# Designing a minibinder against a Chloroflexota DUF971 protein

The target is a DUF971 domain-containing protein from a Chloroflexota bacterium, and the design is a 94-residue minibinder.

Target sequence: MSEERPRPVQIAVYRRSRVMRVGWSDEHESEHPWEHLRWNCPCAECQGEMGVPGRLRFTERLTEDQTSMVDAVEVGRYAVQPIWQDGHSTGIYSFDLLRRLCQCPECRSAAATGP

Starting binder sequence: LLRRTLKIMKAENGNEVLVRANIEVDKEGTYVGITFRDEKGLPIFIGFNEFDKDGNPKPVPLKDRPKSLRKAYREAMKIVRKEVKEMRKEVKRQ

The site on the target consists mainly of strand residues: V9 to Y14, V70 to E74, R21 and E29. Loops contribute R7, P8, R15 and R77, and a helix adds F95.

All structures and binding effects here are model predictions, so experiments could show something different. Each round mutates the working design, the best one so far, and is compared with it. The starting binder has no reliably modelled position on the target.

## The binder's sheet and flanking loops

Round 1 makes R37K+P43H+L62N, and predicted affinity decreases. Strand 4 keeps its positive charge at position 37, while a loop proline and a loop leucine become polar. Neither design can be placed with confidence, so contacts offer no explanation.

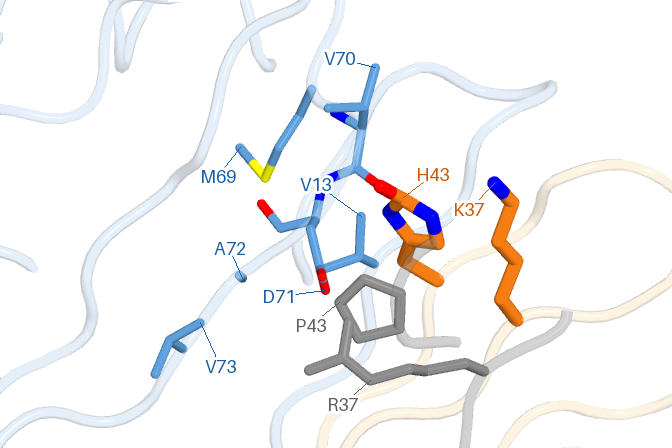
Binder mutations P43H and R37K near target V13 and M69 to V73, with old side chains in gray, new ones in orange and target residues in blue. These views use one predicted model apiece and draw its polar contacts as dashes; a bond that most other predictions lack is treated as absent in the text.

With F45E alone in round 2, predicted affinity decreases. An aromatic ring on the binder's strand 5 becomes a carboxylate. The position may prefer a hydrophobic residue, though the binding geometry remains uncertain.

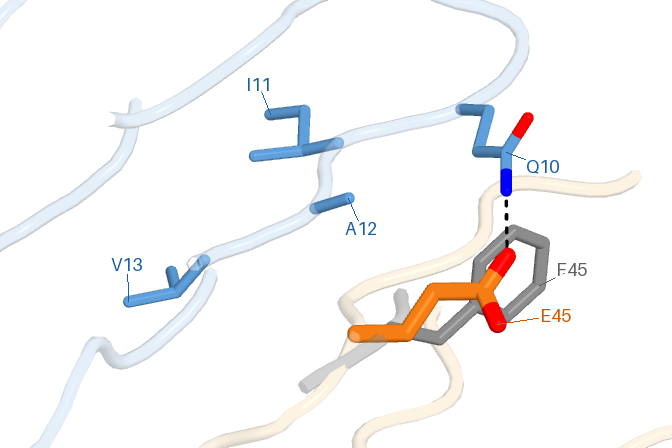
Binder mutation F45E beside target Q10, I11, A12 and V13.

Round 3 tries G47P, also on strand 5, and predicted affinity decreases. There are no trustworthy contacts to compare, but proline lacks a backbone NH and generally fits poorly within a strand.

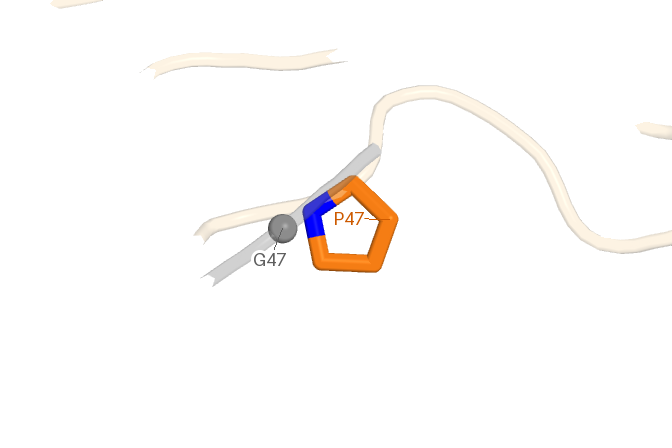
Binder mutation G47P, with the old binder overlaid on the new pose.

G33T+L42D+I44V, in round 4, decreases predicted affinity. The binder gains a threonine on strand 4, an acid in place of a loop leucine and a shorter side chain on strand 5. Its placement stays unresolved, as does the cause of the loss.

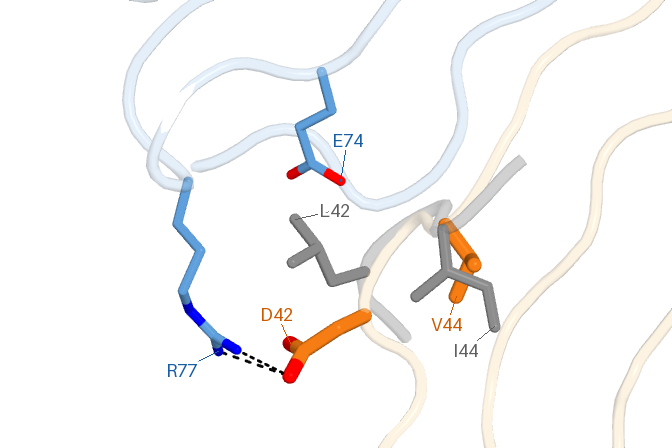
Binder mutations L42D and I44V with target E74 and R77, the old binder overlaid on the new pose.

Round 5 combines N22L+F45V+L62I, and predicted affinity decreases. All the new side chains, on strand 3, strand 5 and a loop respectively, are aliphatic, and no dependable pose emerges. As in round 2 the binder loses the F45 ring, although here its role is not isolated.

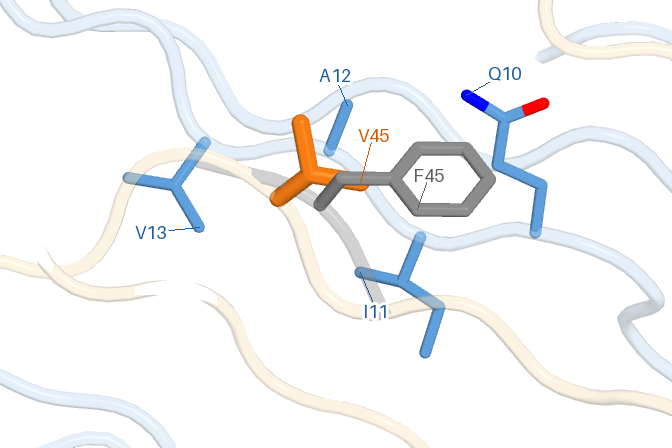
Binder mutation F45V next to target Q10 to V13.

For P43Y+F48W+R65Y in round 6, predicted affinity decreases. Large aromatic residues at two loop positions and on strand 5 offer more surface to bury, yet the binder still finds no well-defined seat.

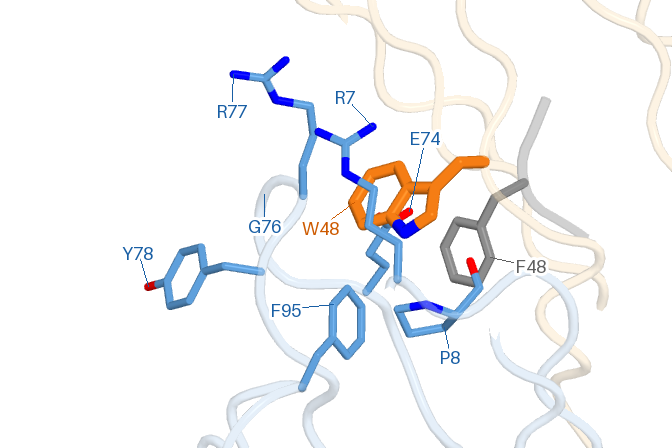
Binder mutation F48W among target R7, P8, E74, R77, Y78 and F95.

Round 7 makes K7P+G33T+G47A, and predicted affinity increases. The binder now takes a definite position. Its T33, on strand 4, lies against target E74 and hydrogen-bonds to it, a natural pairing for a hydroxyl and a carboxylate. Binder A47 only grazes target V9 and Q10, and binder P7, in a loop, makes no lasting contact.

Replacing two flexible glycines may steady the sheet, but no single mutation can take the credit, and G33T was not enough with its round 4 partners. This variant becomes the working design, carrying all three mutations forward.

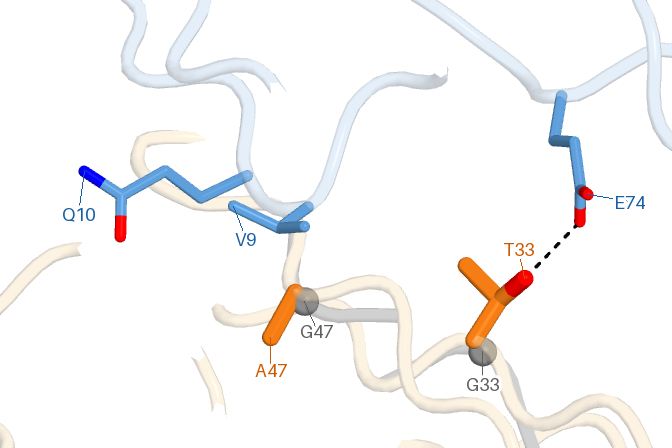
Binder mutations G47A and G33T with target V9, Q10 and E74.

## Strand 5 and the loop leading into it

In round 8, R37N+I46L+F48Y sharply decreases predicted affinity. In the working design, binder R37 forms a salt bridge with target D71, and binder I46 and F48 make backbone hydrogen bonds to target I11 and V9 respectively. F48 also nestles among target P8 to I11, E74 and F95.

The variant can no longer be placed reliably. Asparagine cannot keep the salt bridge, leucine favors strands less than isoleucine, and tyrosine brings a hydroxyl into partly hydrophobic surroundings. Any of these could contribute.

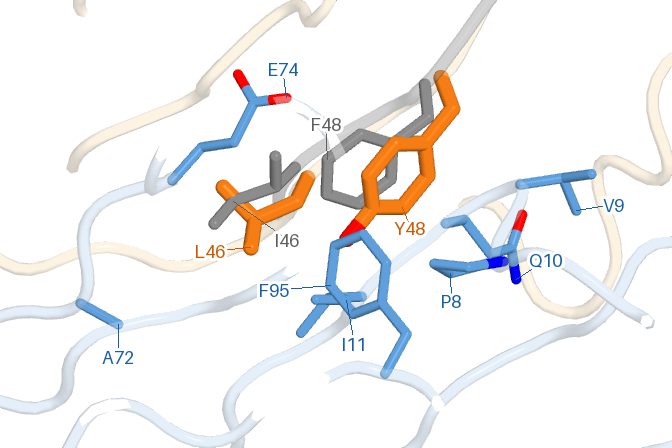
Binder mutations F48Y and I46L, overlaid on the earlier pose, with target P8 to I11, A72, E74 and F95.

Round 9 tests L42F+P43R+I46V, with a large decrease in predicted affinity. Beforehand, the binder's loop rests L42 against target R15 and V70, and P43 against target D71 and A72. Afterwards the pose is uncertain. The bulkier pair may crowd this patch, though the shortening of binder I46, which pairs with target I11, could also matter.

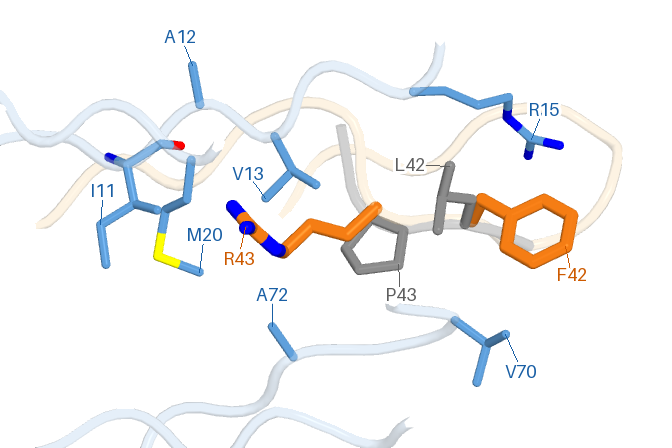
Binder mutations P43R and L42F, overlaid on the earlier pose, near target V13, R15, V70 and A72.

D38E, in round 10, leaves predicted affinity essentially unchanged. Binder D38 forms a salt bridge from the loop to target R15, whereas the longer glutamate holds no steady contact. Binder D64 meanwhile gains a salt bridge with target R21. Either the two offset each other or the original bridge matters little. The working design keeps D38.

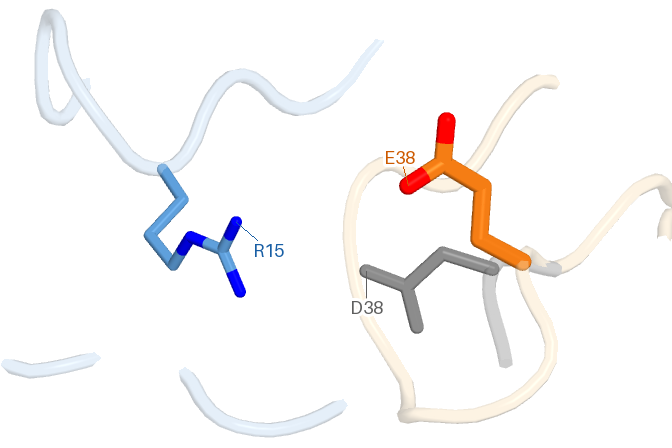
Binder mutation D38E and target R15.

With L42W+E50D+R65H in round 11, predicted affinity decreases. Tryptophan still lies against target R15 and V70, and binder P43 gains contact with target V70. However, shortening binder E50 on strand 5 ends its faint contact with target R7, and histidine at loop position 65 loses arginine's hydrogen bond to target Q10. Reduced polar reach is a plausible cause, but a cost from the tryptophan cannot be excluded.

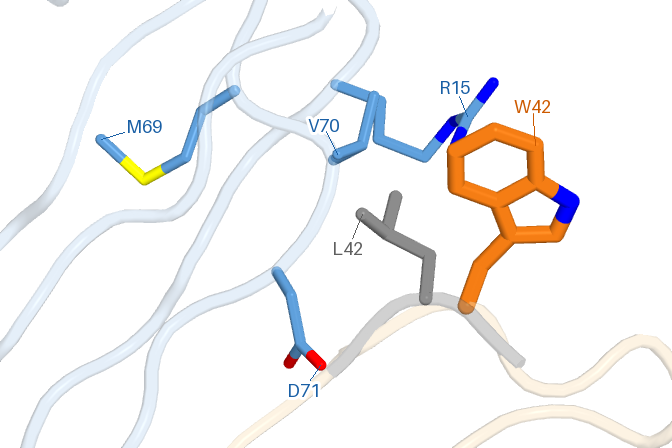
Binder mutation L42W beside target R15, M69, V70 and D71.

Round 12 introduces L42G+I44S+P61Y, and predicted affinity decreases steeply. Glycine removes the side chain that met target R15 and V70. Serine replaces a strand-favoring residue whose backbone pairs with target V13, and tyrosine replaces a loop proline resting on target S25 and E27. The binder loses its defined placement, perhaps because the entry to strand 5 becomes too flexible.

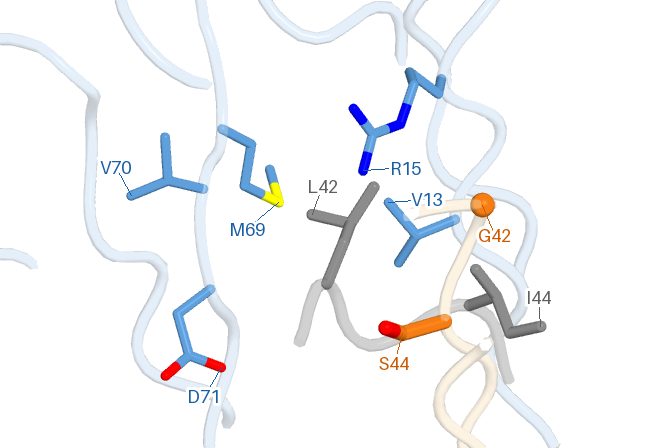
Binder mutations I44S and L42G, overlaid on the earlier pose, with target V13, R15 and M69 to D71.

K40Y+L42T+I44L follows in round 13 and decreases predicted affinity. Replacing binder K40 removes a positive charge near target R15, but the tyrosine finds no stable partner. Binder L44 keeps the backbone bond to target V13, and binder P61 gains contact with target V9. The clearest loss is at position 42, where the smaller, more polar threonine only skims target R15 and V70, suggesting that this spot needs nonpolar bulk.

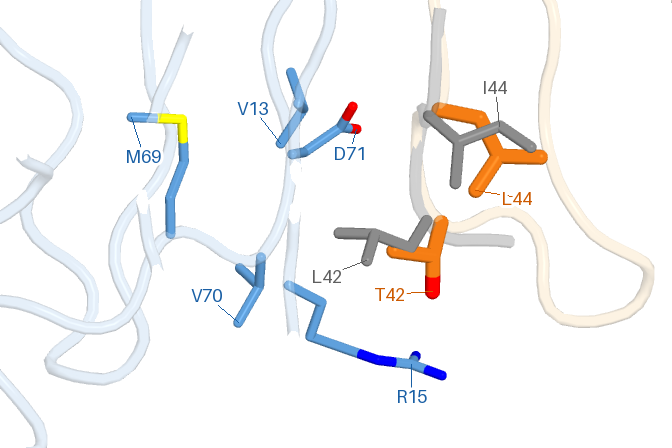
Binder mutations L42T and I44L near target V13, R15 and M69 to D71.

## Side chains facing target Q10 and D71

Round 14 makes the single mutation R65K, and predicted affinity decreases. Arginine hydrogen-bonds to target Q10, while lysine merely brushes target Q10, A12 and Y14. Nearby, binder D64 loses a backbone hydrogen bond to target Q10, and binder V60 and P61 come away from target V9 and E27 respectively.

New contacts from binder L42 to target V13 and M69, and from binder P61 to target V9, apparently do not compensate. Since the charge is unchanged, arginine's reach and hydrogen-bonding geometry probably matter, in agreement with round 11.

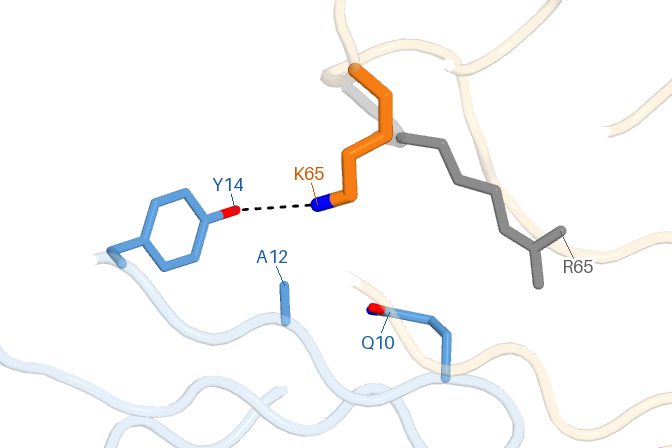
Binder mutation R65K with target Q10, A12 and Y14, the old binder overlaid on the new pose.

For R37Y in round 15, predicted affinity decreases. The salt bridge from strand 4 to target D71 gives way to a glancing contact from a neutral ring. This isolated change suggests that the aspartate is best met by a positive charge.

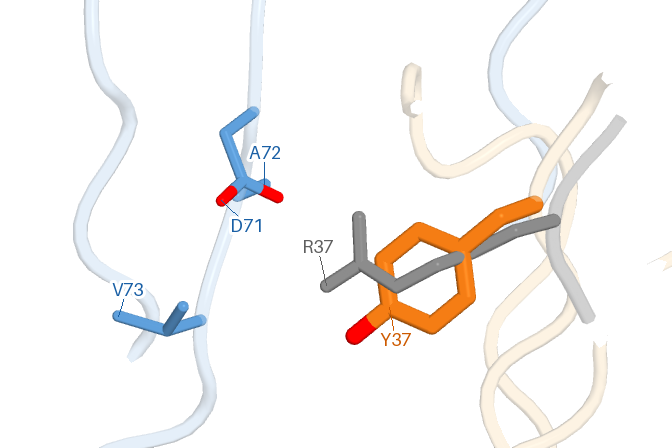
Binder mutation R37Y opposite target D71, A72 and V73.

Round 16 combines L42E+F48V+L62F, and predicted affinity decreases greatly. No reliable pose remains. Valine is probably too small to fill the space that binder F48 occupies between target P8, I11, E74 and F95. The variant also charges position 42, beside target R15 and V70, and enlarges a loop leucine that sat on target V9, Q10 and G23, so the causes cannot be separated.

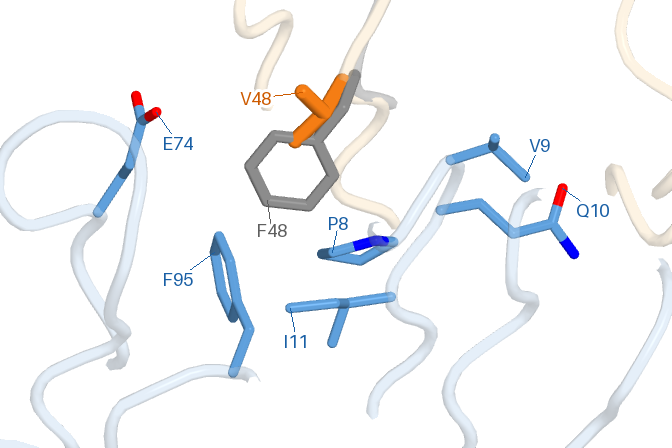
Binder mutation F48V, overlaid on the earlier pose, among target P8 to I11, E74 and F95.

Round 17 tries P43I, and predicted affinity increases greatly. Proline lay against target D71 and A72. Isoleucine contacts target V13 and D71, while its backbone hydrogen-bonds to target R15 and to the backbone of target V70. Binder F45 and I46 also settle against target I11, although the salt bridge from binder D38 to target R15 is lost.

Isoleucine supplies the backbone NH that proline lacks, along with a branched hydrophobic side chain, and both probably help. Histidine, tyrosine and arginine also have that NH, but they were tried only alongside other mutations, in variants that fared worse. P43I joins the working design.

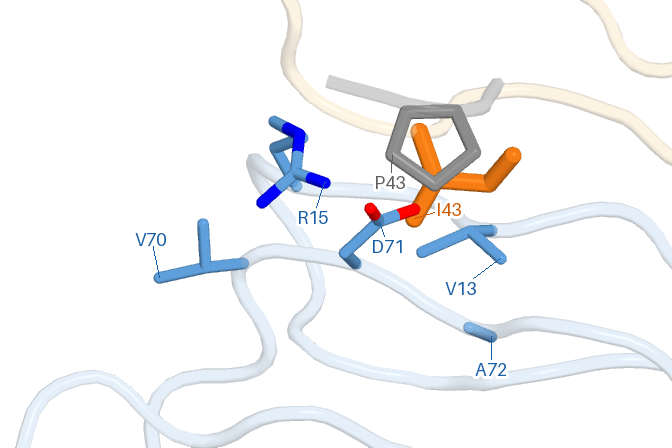
Binder mutation P43I with target V13, R15, V70, D71 and A72.

## The charged rim

Round 18 makes E24A+R37W+E50N, and predicted affinity decreases. These binder positions, on strands 3, 4 and 5, formed salt bridges with target R77, D71 and R7 respectively, and their neutral replacements make little or no contact. The binder shifts, losing the hydrogen bond from its T33 to target E74, the packing of its L42 on target R15 and the bond from its I43 backbone to that same arginine.

Binder R20, D26 and D38 pick up salt bridges with target D71, R77 and R15 respectively, without restoring predicted affinity. The original charge pairs may therefore help to align the rest of the interface.

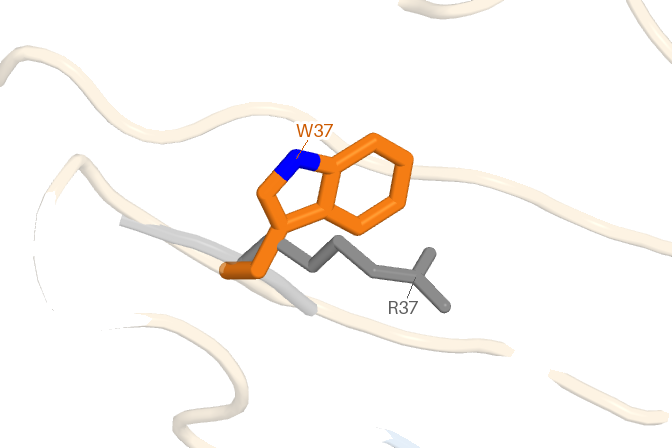
Binder mutation R37W, with the old binder overlaid on the new pose.

## The interface as a whole

The best design overall is the one from round 17, carrying K7P+G33T+P43I+G47A. Its predicted affinity is far higher than that of the starting binder, and its interface is confidently modelled.

Final binder sequence: LLRRTLPIMKAENGNEVLVRANIEVDKEGTYVTITFRDEKGLIIFIAFNEFDKDGNPKPVPLKDRPKSLRKAYREAMKIVRKEVKEMRKEVKRQ

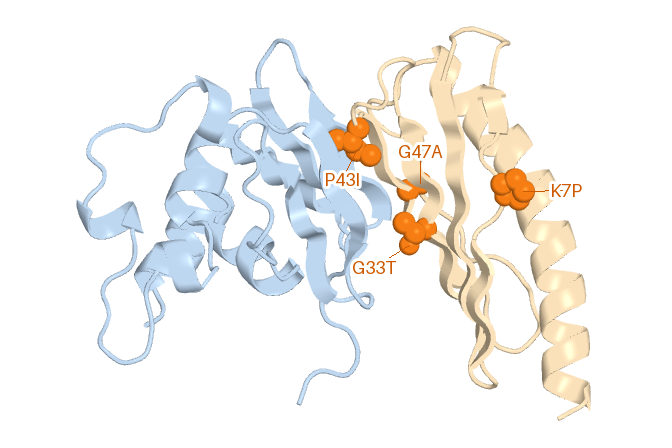
The whole final complex, with the target in pale blue, the binder in pale orange and side chains that differ from the start as orange spheres.

The predictions favor a binder that pairs a strand with the target's own, with binder I44, I46 and F48 bonded backbone to backbone with target V13, I11 and V9. Hydrophobic side chains accompany this pairing: leucine at 42 against target R15 and V70, isoleucine at 43 against target V13 and D71, phenylalanine at 45 over target Q10 to A12, and phenylalanine at 48 reaching target F95. Of these, I43, which also bonds to the backbone of target V70, has the clearest support from a single mutation.

Around this core, the predictions favor matched polar partners. Single mutations support arginine at binder position 37 for target D71 and at 65 for target Q10. Glutamates at 24 and 50 for target R77 and R7, threonine at 33 for target E74 and alanine at 47 are supported only in combination. Binder Y31 also hydrogen-bonds to target E74, but is untested.

On the same predictions, the changes to avoid are proline at binder position 43 or 47, an acid at 45, and replacing R37 or R65, even with lysine in the latter case. With less certainty, they also argue against small or polar residues at 42, substitutes for F48 and neutralizing the charged rim.